Designing a minibinder against a RusA-like resolvase

The site on this RusA-like resolvase posed a mixed chemical problem: helices bearing both nonpolar and polar side chains lay beside loops rich in proline and arginine. Covering such a surface displaces water from greasy and charged groups alike, and a binder has to balance the gains against the costs. Every structure and binding effect described here came from computation, and none was measured.

Target sequence: MEHLLTVPMPRPPMSANDQRRMHWAAQAKAKKQVGEAVTKLARQAGLSDLGPSVVSVTWYAPDKRRRDTDSLGPFLKAALDGLVQAGVWPDDHSDYVVETRMAINKLQVRNPRIEIKVIETDARSELA

Starting minibinder, 63 residues: ELFDPVAFFKAWWDIYEASREYRRYYGSDYEEDDDDDGDYTDEDYNRWYKWAKELQQQMKKQQ

In silico complex, binder last:
């Protein structure tokens, strides 16, 4: 089962590189913004009490500039916290979030956004 | 409570502007451009604000 949440922002409010260059208060505000938005989007989509899942974040970038995909790390962490806060899982440790993925897509620069896919792996419980 | 994409976009822009003003007052010590998009313009803001408004209207229609 795959669920899609779309965060309508042109870029993450704080990349991994930004975090080293931002005032502490701005860092906290950026993390809170992502977490609260994801919590609202998940609740609005009716996501709760999912099984073990893969979480995949894809940033549709607003240009074709070279970027490291792990620049999405802070966004992903805040997004997971928001999903937990929404009640998707009791916690985001590896029993519930079994894999995370980060990707950057530069082929849709006129529609920048960040998509979060939550892929419930009920069939993957058979992979023991 | 429904997600409000216009309020969300404005808050995002406020965070961006605060970071930009910080760099202006203290100068940029880094020339790393992996994630550095440069300064966004008023035209970028207006374009993205329109998109947020369209999304807000779409979400209200589905209520």
């Amino acid at each position: 089962m795959e669920h899609l949440l779309t965060v309508p922002m042109p870029r993450p409010p704080m990349s991994a590189n930004d975090q080293r260059r931002m005032h502490w208060a701005a860092q906290a505000k950026a993390k809170k913004q992502v977490g609260e938005a994801v919590t609202k989007l998940a609740r609005q989509a009716g996501l709760s009490d999912l099984g073990p899942s893969v979480v995949s974040v894809t940033w549709y970038a607003p240009d074709k500039r070279r970027r490291d995909t792990d620049s999405l790390g802070p966004f992903l962490k805040a997004a997971l916290d928001g999903l937990v806060q929404a009640g998707v899982w009791p916690d985001d440790h590896s029993d519930y979030v079994v894999e995370t993925r980060m990707a950057i897509n530069k082929l849709q620069v006129r529609n920048p956004r960040i998509e979060i896919k939550v892929i419930e792996t009920d069939a993957r419980s058979e992979l023991a | 409570e429904l997600f409000d994409p216009v309020a969300f976009f404005k808050a995002w822009w406020d965070i961006y502007e605060a970071s930009r003003e910080y760099r202006r007052y203290y100068g940029s010590d880094y020339e790393e451009d992996d994630d550095d998009d440069g300064d966004y313009t008023d035209e970028d803001y207006n374009r993205w604000y329109k998109w947020a408004k369209e999304l807000q209207q779409q979400m209200k229609k589905q209520q």

The starting design had no reliably modelled position on the target. Each new design was made from the best design so far and compared with it, and all mutations were in the binder.

The first design combined F8N and S19Q, both in helix 1, and was predicted to improve binding. A defined complex appeared, in which binder N8 hydrogen-bonded to target Q33 and the backbone of target P8, while binder Q19 rested against target M22. Neither mutation could be credited alone, and both were carried forward.

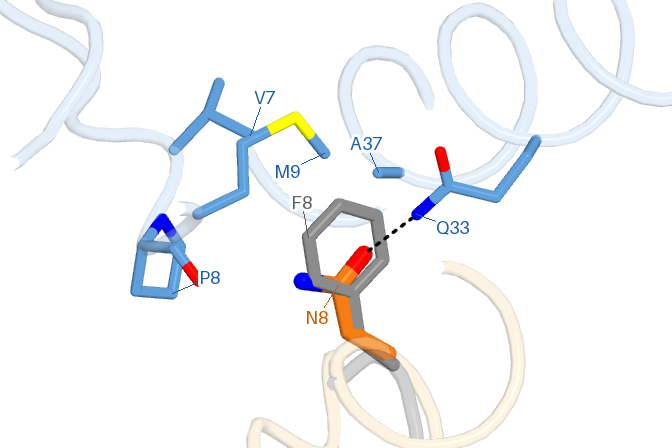
F8N near target V7, P8, M9, Q33 and A37, with the old side chain gray, the new one orange and the target residues blue. Here and below, any dashes link polar atoms that lie close in one sampled model; only those that persist from model to model count as bonds in the text.

I15W, also in helix 1, was expected to enhance affinity. Isoleucine had lain against target P13, K29, A30 and Q33. Tryptophan gave up Q33, added M22 and A26, and hydrogen-bonded to the P13 backbone. Its broad ring and NH donor probably suited this partly polar surface. Binder N8 lost its bonds to target Q33, but binder F9 and W48 gained contact with target P10 and P62, respectively. The mutation was kept.

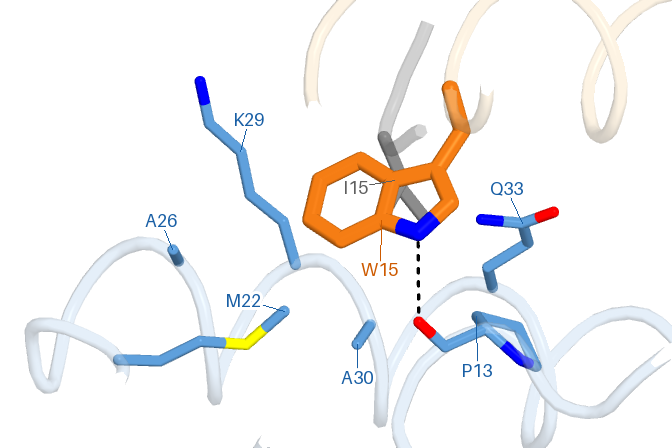
I15W among target P13, M22, A26, K29, A30 and Q33.

Together, F3M, F9R and D36E were predicted to impair binding severely. Binder F3, in the loop before helix 1, had nestled among target P8, A37, K40 and L41, with a backbone hydrogen bond to Q44. Binder F9 had covered target P10, and binder D36, in the loop between the helices, had made a backbone hydrogen bond to target R65. The variant could not be placed reliably, so the damage could not be apportioned.

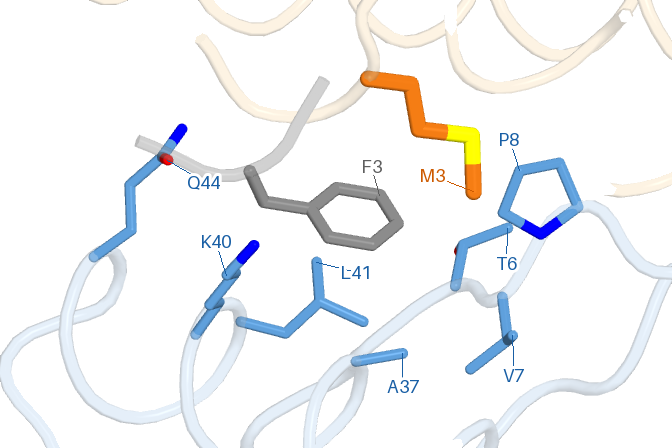
F3M laid onto the earlier design's pose, near target P8, A37, K40, L41 and Q44.

F3H alone was far inferior by the score, and no dependable complex emerged. Histidine is aromatic, but smaller and more polar than phenylalanine, so it probably matched the nonpolar patch around target P8, A37 and L41 poorly.

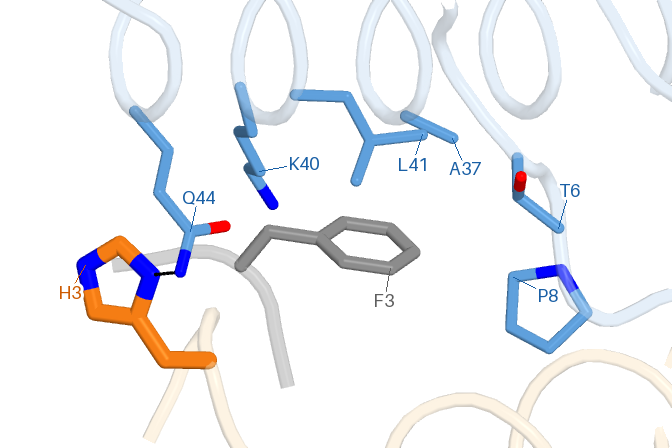
F3H beside target T6, P8, A37, K40, L41 and Q44.

A design with F3Q, F9Y and D37E was expected to reduce affinity sharply. Its placement was uncertain, whereas the parent had both phenylalanines seated and binder D37 salt-bridged to target R11, R65 and R67. Glutamate preserved the charge, making the added polarity at positions 3 and 9 a plausible cause, though not an isolated one.

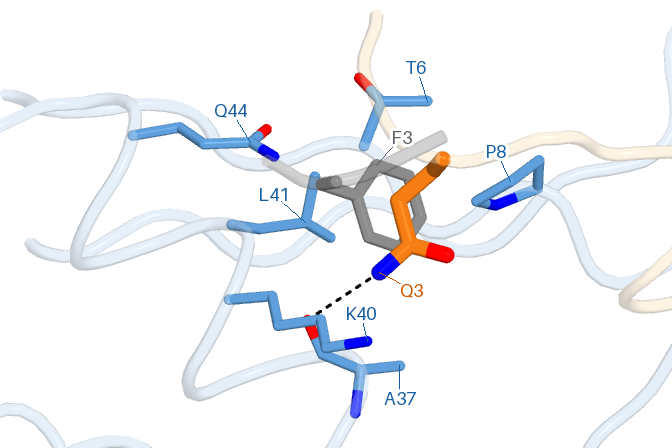
F3Q beside target T6, P8, A37, K40, L41 and Q44.

D35E, D37Y and W48T were predicted to weaken binding greatly. In the binder's central loop, D35 had hydrogen-bonded to target R11, S15 and N17, but the longer glutamate sat near the like charge of target D68. Binder Y37 touched target R11 and D18 without the former salt bridges. In helix 2, W48 had spanned target P10, P62 and P112, while threonine reached only P10. Repulsion and lost burial may both have contributed.

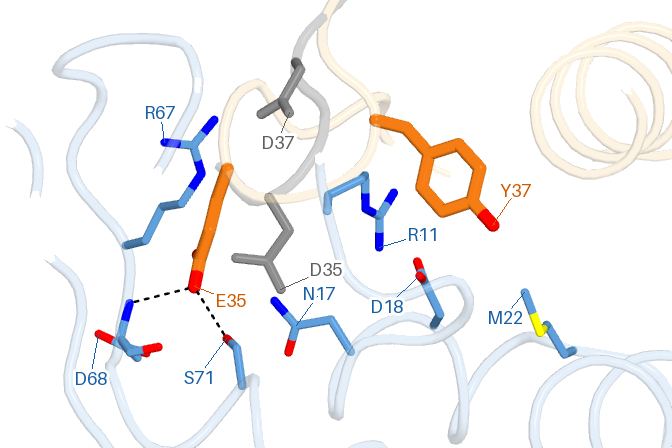
D35E and D37Y with target R11, N17, D18, R67 and D68.

The combination of P5V, F9Y and M59Y was much inferior by the score and gave no trustworthy binding arrangement. Binder P5 had only grazed target P8, as binder M59 had target L41 and Q44. A hydroxyl on the ring covering target P10, or the loss of proline's rigidity early in helix 1, might have mattered, but the contacts did not settle it.

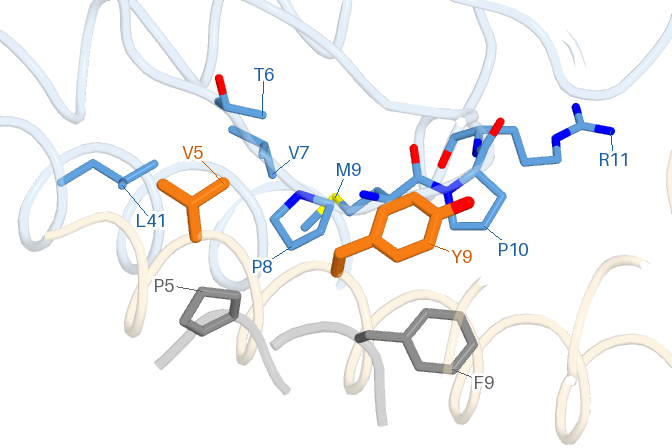
F9Y and P5V laid onto the earlier design's pose, near target P8, M9, P10, R11 and L41.

Pairing D35P with D37F was predicted to impair binding. The aspartates' hydrogen bonds and salt bridges gave way to backbone hydrogen bonds with target R67 and R65. Binder W15 also lost contact with target A26, K29 and A30, suggesting that the loop change had shifted helix 1.

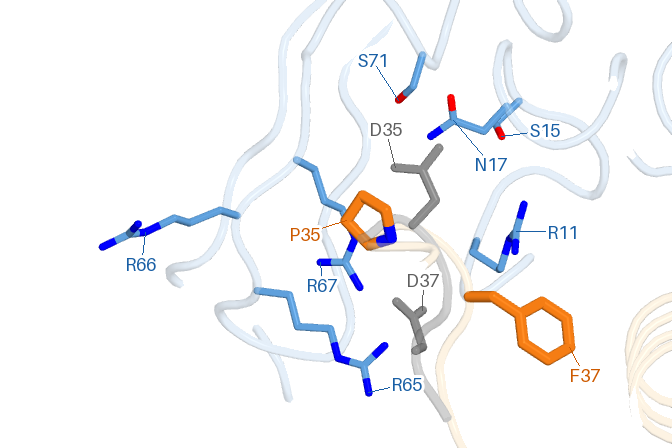
D35P and D37F with target R11, S15, N17, R65 and R67.

F3Y was expected to reduce affinity greatly. Adding just a hydroxyl left the binder without a well-defined position. The hollow formed by target P8, A37, K40 and L41 probably offered that group too little room or no hydrogen-bond partner.

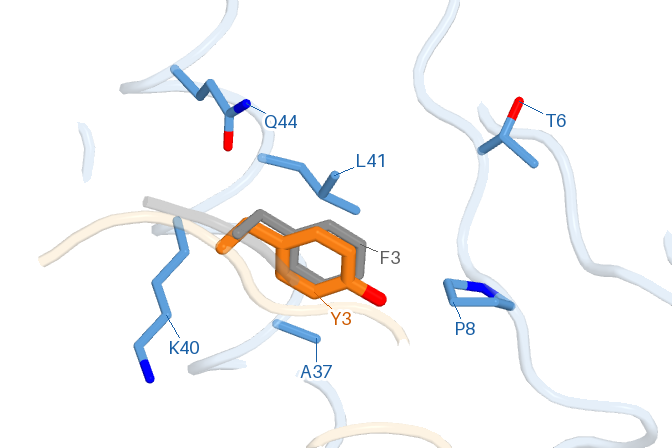
F3Y beside target T6, P8, A37, K40, L41 and Q44.

With L2F and D35T, the design was inferior by the score. Binder L2 had leaned on target Q44, which phenylalanine merely brushed. Threonine lost the aspartate's bonds to target R11, S15 and N17, and the salt bridge between binder D33 and target R21 disappeared. Both regions appeared to fit more loosely.

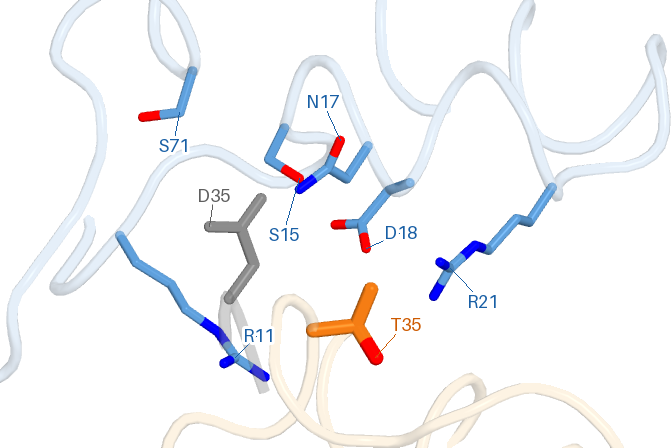
D35T near target R11, S15, N17, D18 and R21.

N8F and A11M, in helix 1, were predicted to weaken binding. Locally both gained contact: binder F8 reached target V7, M9 and A37 as well as P8, and binder M11 settled against target Q33. However, binder W15 lost its hydrogen bond to target P13 and its contact with K29, and binder D33 lost its salt bridge. The added bulk may have cost more elsewhere than it earned. The design that introduced I15W remained the best so far.

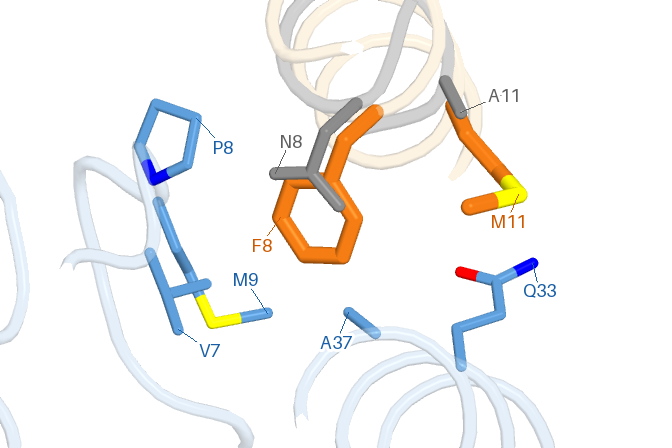
N8F and A11M with target V7, P8, M9, Q33 and A37.

N8F, D42E and W51N were predicted to strengthen binding. The restored F8 lay across target V7, P8, M9, Q33 and A37. In helix 2, W51 had rested on target N111 and R113, whereas the small amide of asparagine hydrogen-bonded to N111 and the R110 backbone. Position 42 made no lasting contact either way. Binder W15 moved its hydrogen bond from the backbone of target P13 to that of A26, and binder Y22 and R47 gained contact with target M22 and R110, respectively. Since N8F had now appeared with opposite outcomes, the accompanying mutations evidently mattered. All three were carried forward.

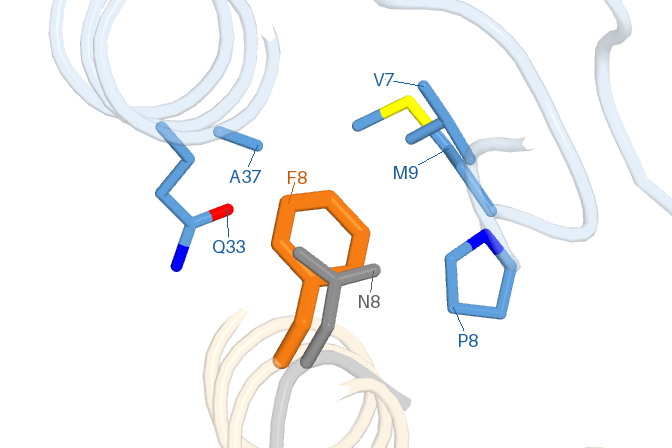
N8F with target V7, P8, M9, Q33 and A37.

F9K, in helix 1, was predicted to impair binding severely, and no reliable complex was modelled. Aromatic rings stack well against proline, and a flexible, charged lysine was probably a poor cover for target P10. This fitted the earlier designs containing F9R or F9Y, but here position 9 was isolated.

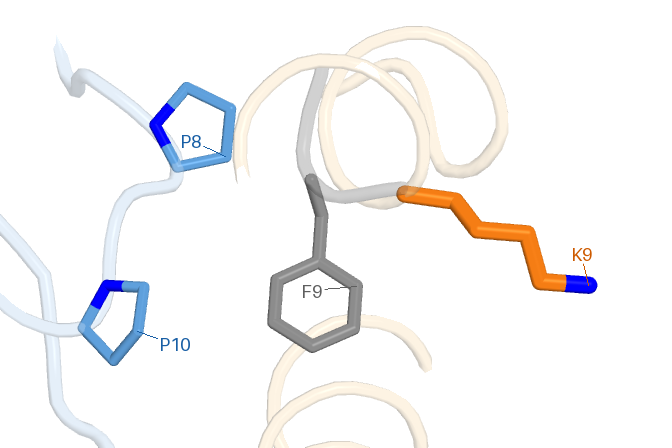
F9K near target P8 and P10.

G27D left predicted binding about the same. Neither residue at this loop position steadily touched the target, which probably explained the indifference. It was not kept.

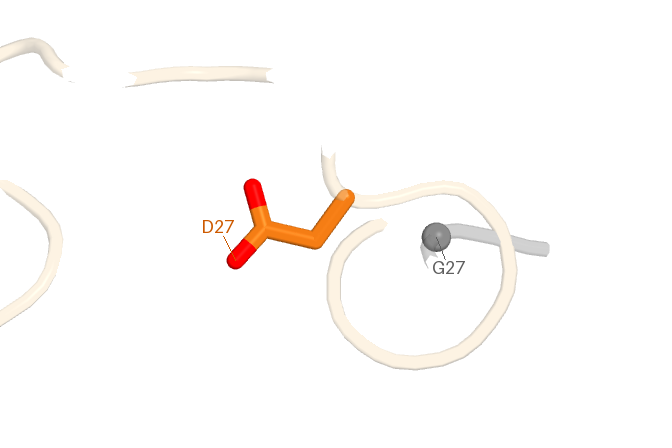
G27D, with no target residue close enough to be drawn.

E17Q with M59L was roughly equivalent by the score. Position 17, in helix 1, stayed out of steady contact, and leucine in helix 2 skimmed target L41 and Q44 just as methionine had. The best design so far was unchanged.

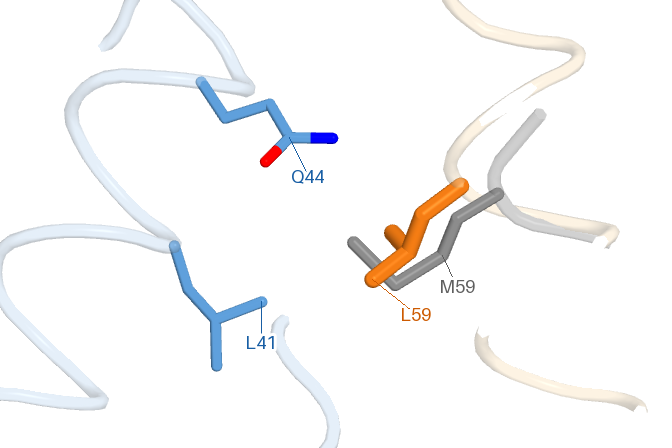
M59L near target L41 and Q44.

L2P and D37F were expected to leave affinity essentially unaltered. Proline touched target Q44 more lightly than leucine had. Position 37, whose salt bridge was by now to target R11 alone, traded it for contact with target M14, and binder D36 switched its backbone hydrogen bond from target R65 to R11. Nonpolar contact may have offset the lost charge pair. Neither mutation was adopted.

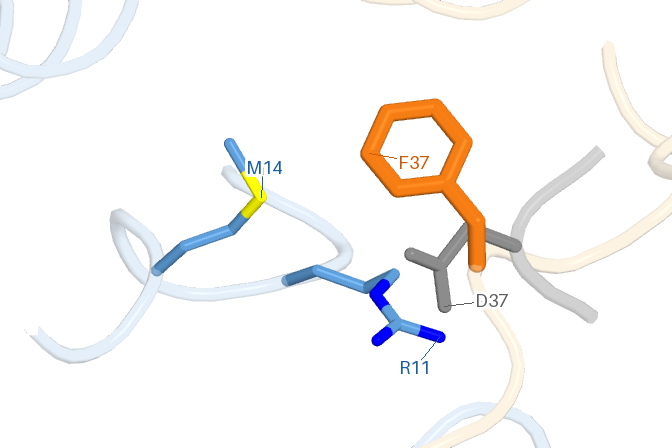
D37F near target R11 and M14.

The best design overall was the one made by N8F, D42E and W51N. It had a confidently predicted interface and was far superior to the start by the score. Because position 8 had reverted, its net mutations were I15W, S19Q, D42E and W51N.

Final sequence: ELFDPVAFFKAWWDWYEAQREYRRYYGSDYEEDDDDDGDYTEEDYNRWYKNAKELQQQMKKQQ

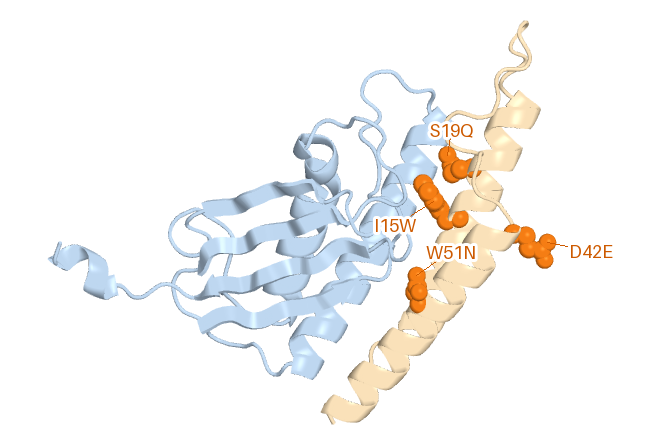
The whole final complex, with the target pale blue, the binder pale orange and the side chains that differ from the start as orange spheres.

For this target, the predictions favored an aromatic binder face: F3 among target P8, A37, K40 and L41, F9 over target P10, and W15 against target A26, K29 and A30. Single mutations supported each of these. Less direct evidence favored F8 along target V7 to M9, a large ring at position 48 across target P10, P62 and P112, and a small hydrogen-bonding amide at position 51 beside target R110 and N111. Binder W12, Y40 and L55 also lined the modelled interface but were never varied.

The predictions disfavored polar replacements at position 3, even tyrosine, and positive charge at position 9. Aspartates at positions 35 to 37 were a favorable choice near the target's arginines, although D37 proved replaceable in one setting. Changes at peripheral positions 17, 27 and 59 offered no predicted gain, and extra local contact was not enough when the same design loosened other parts of the interface.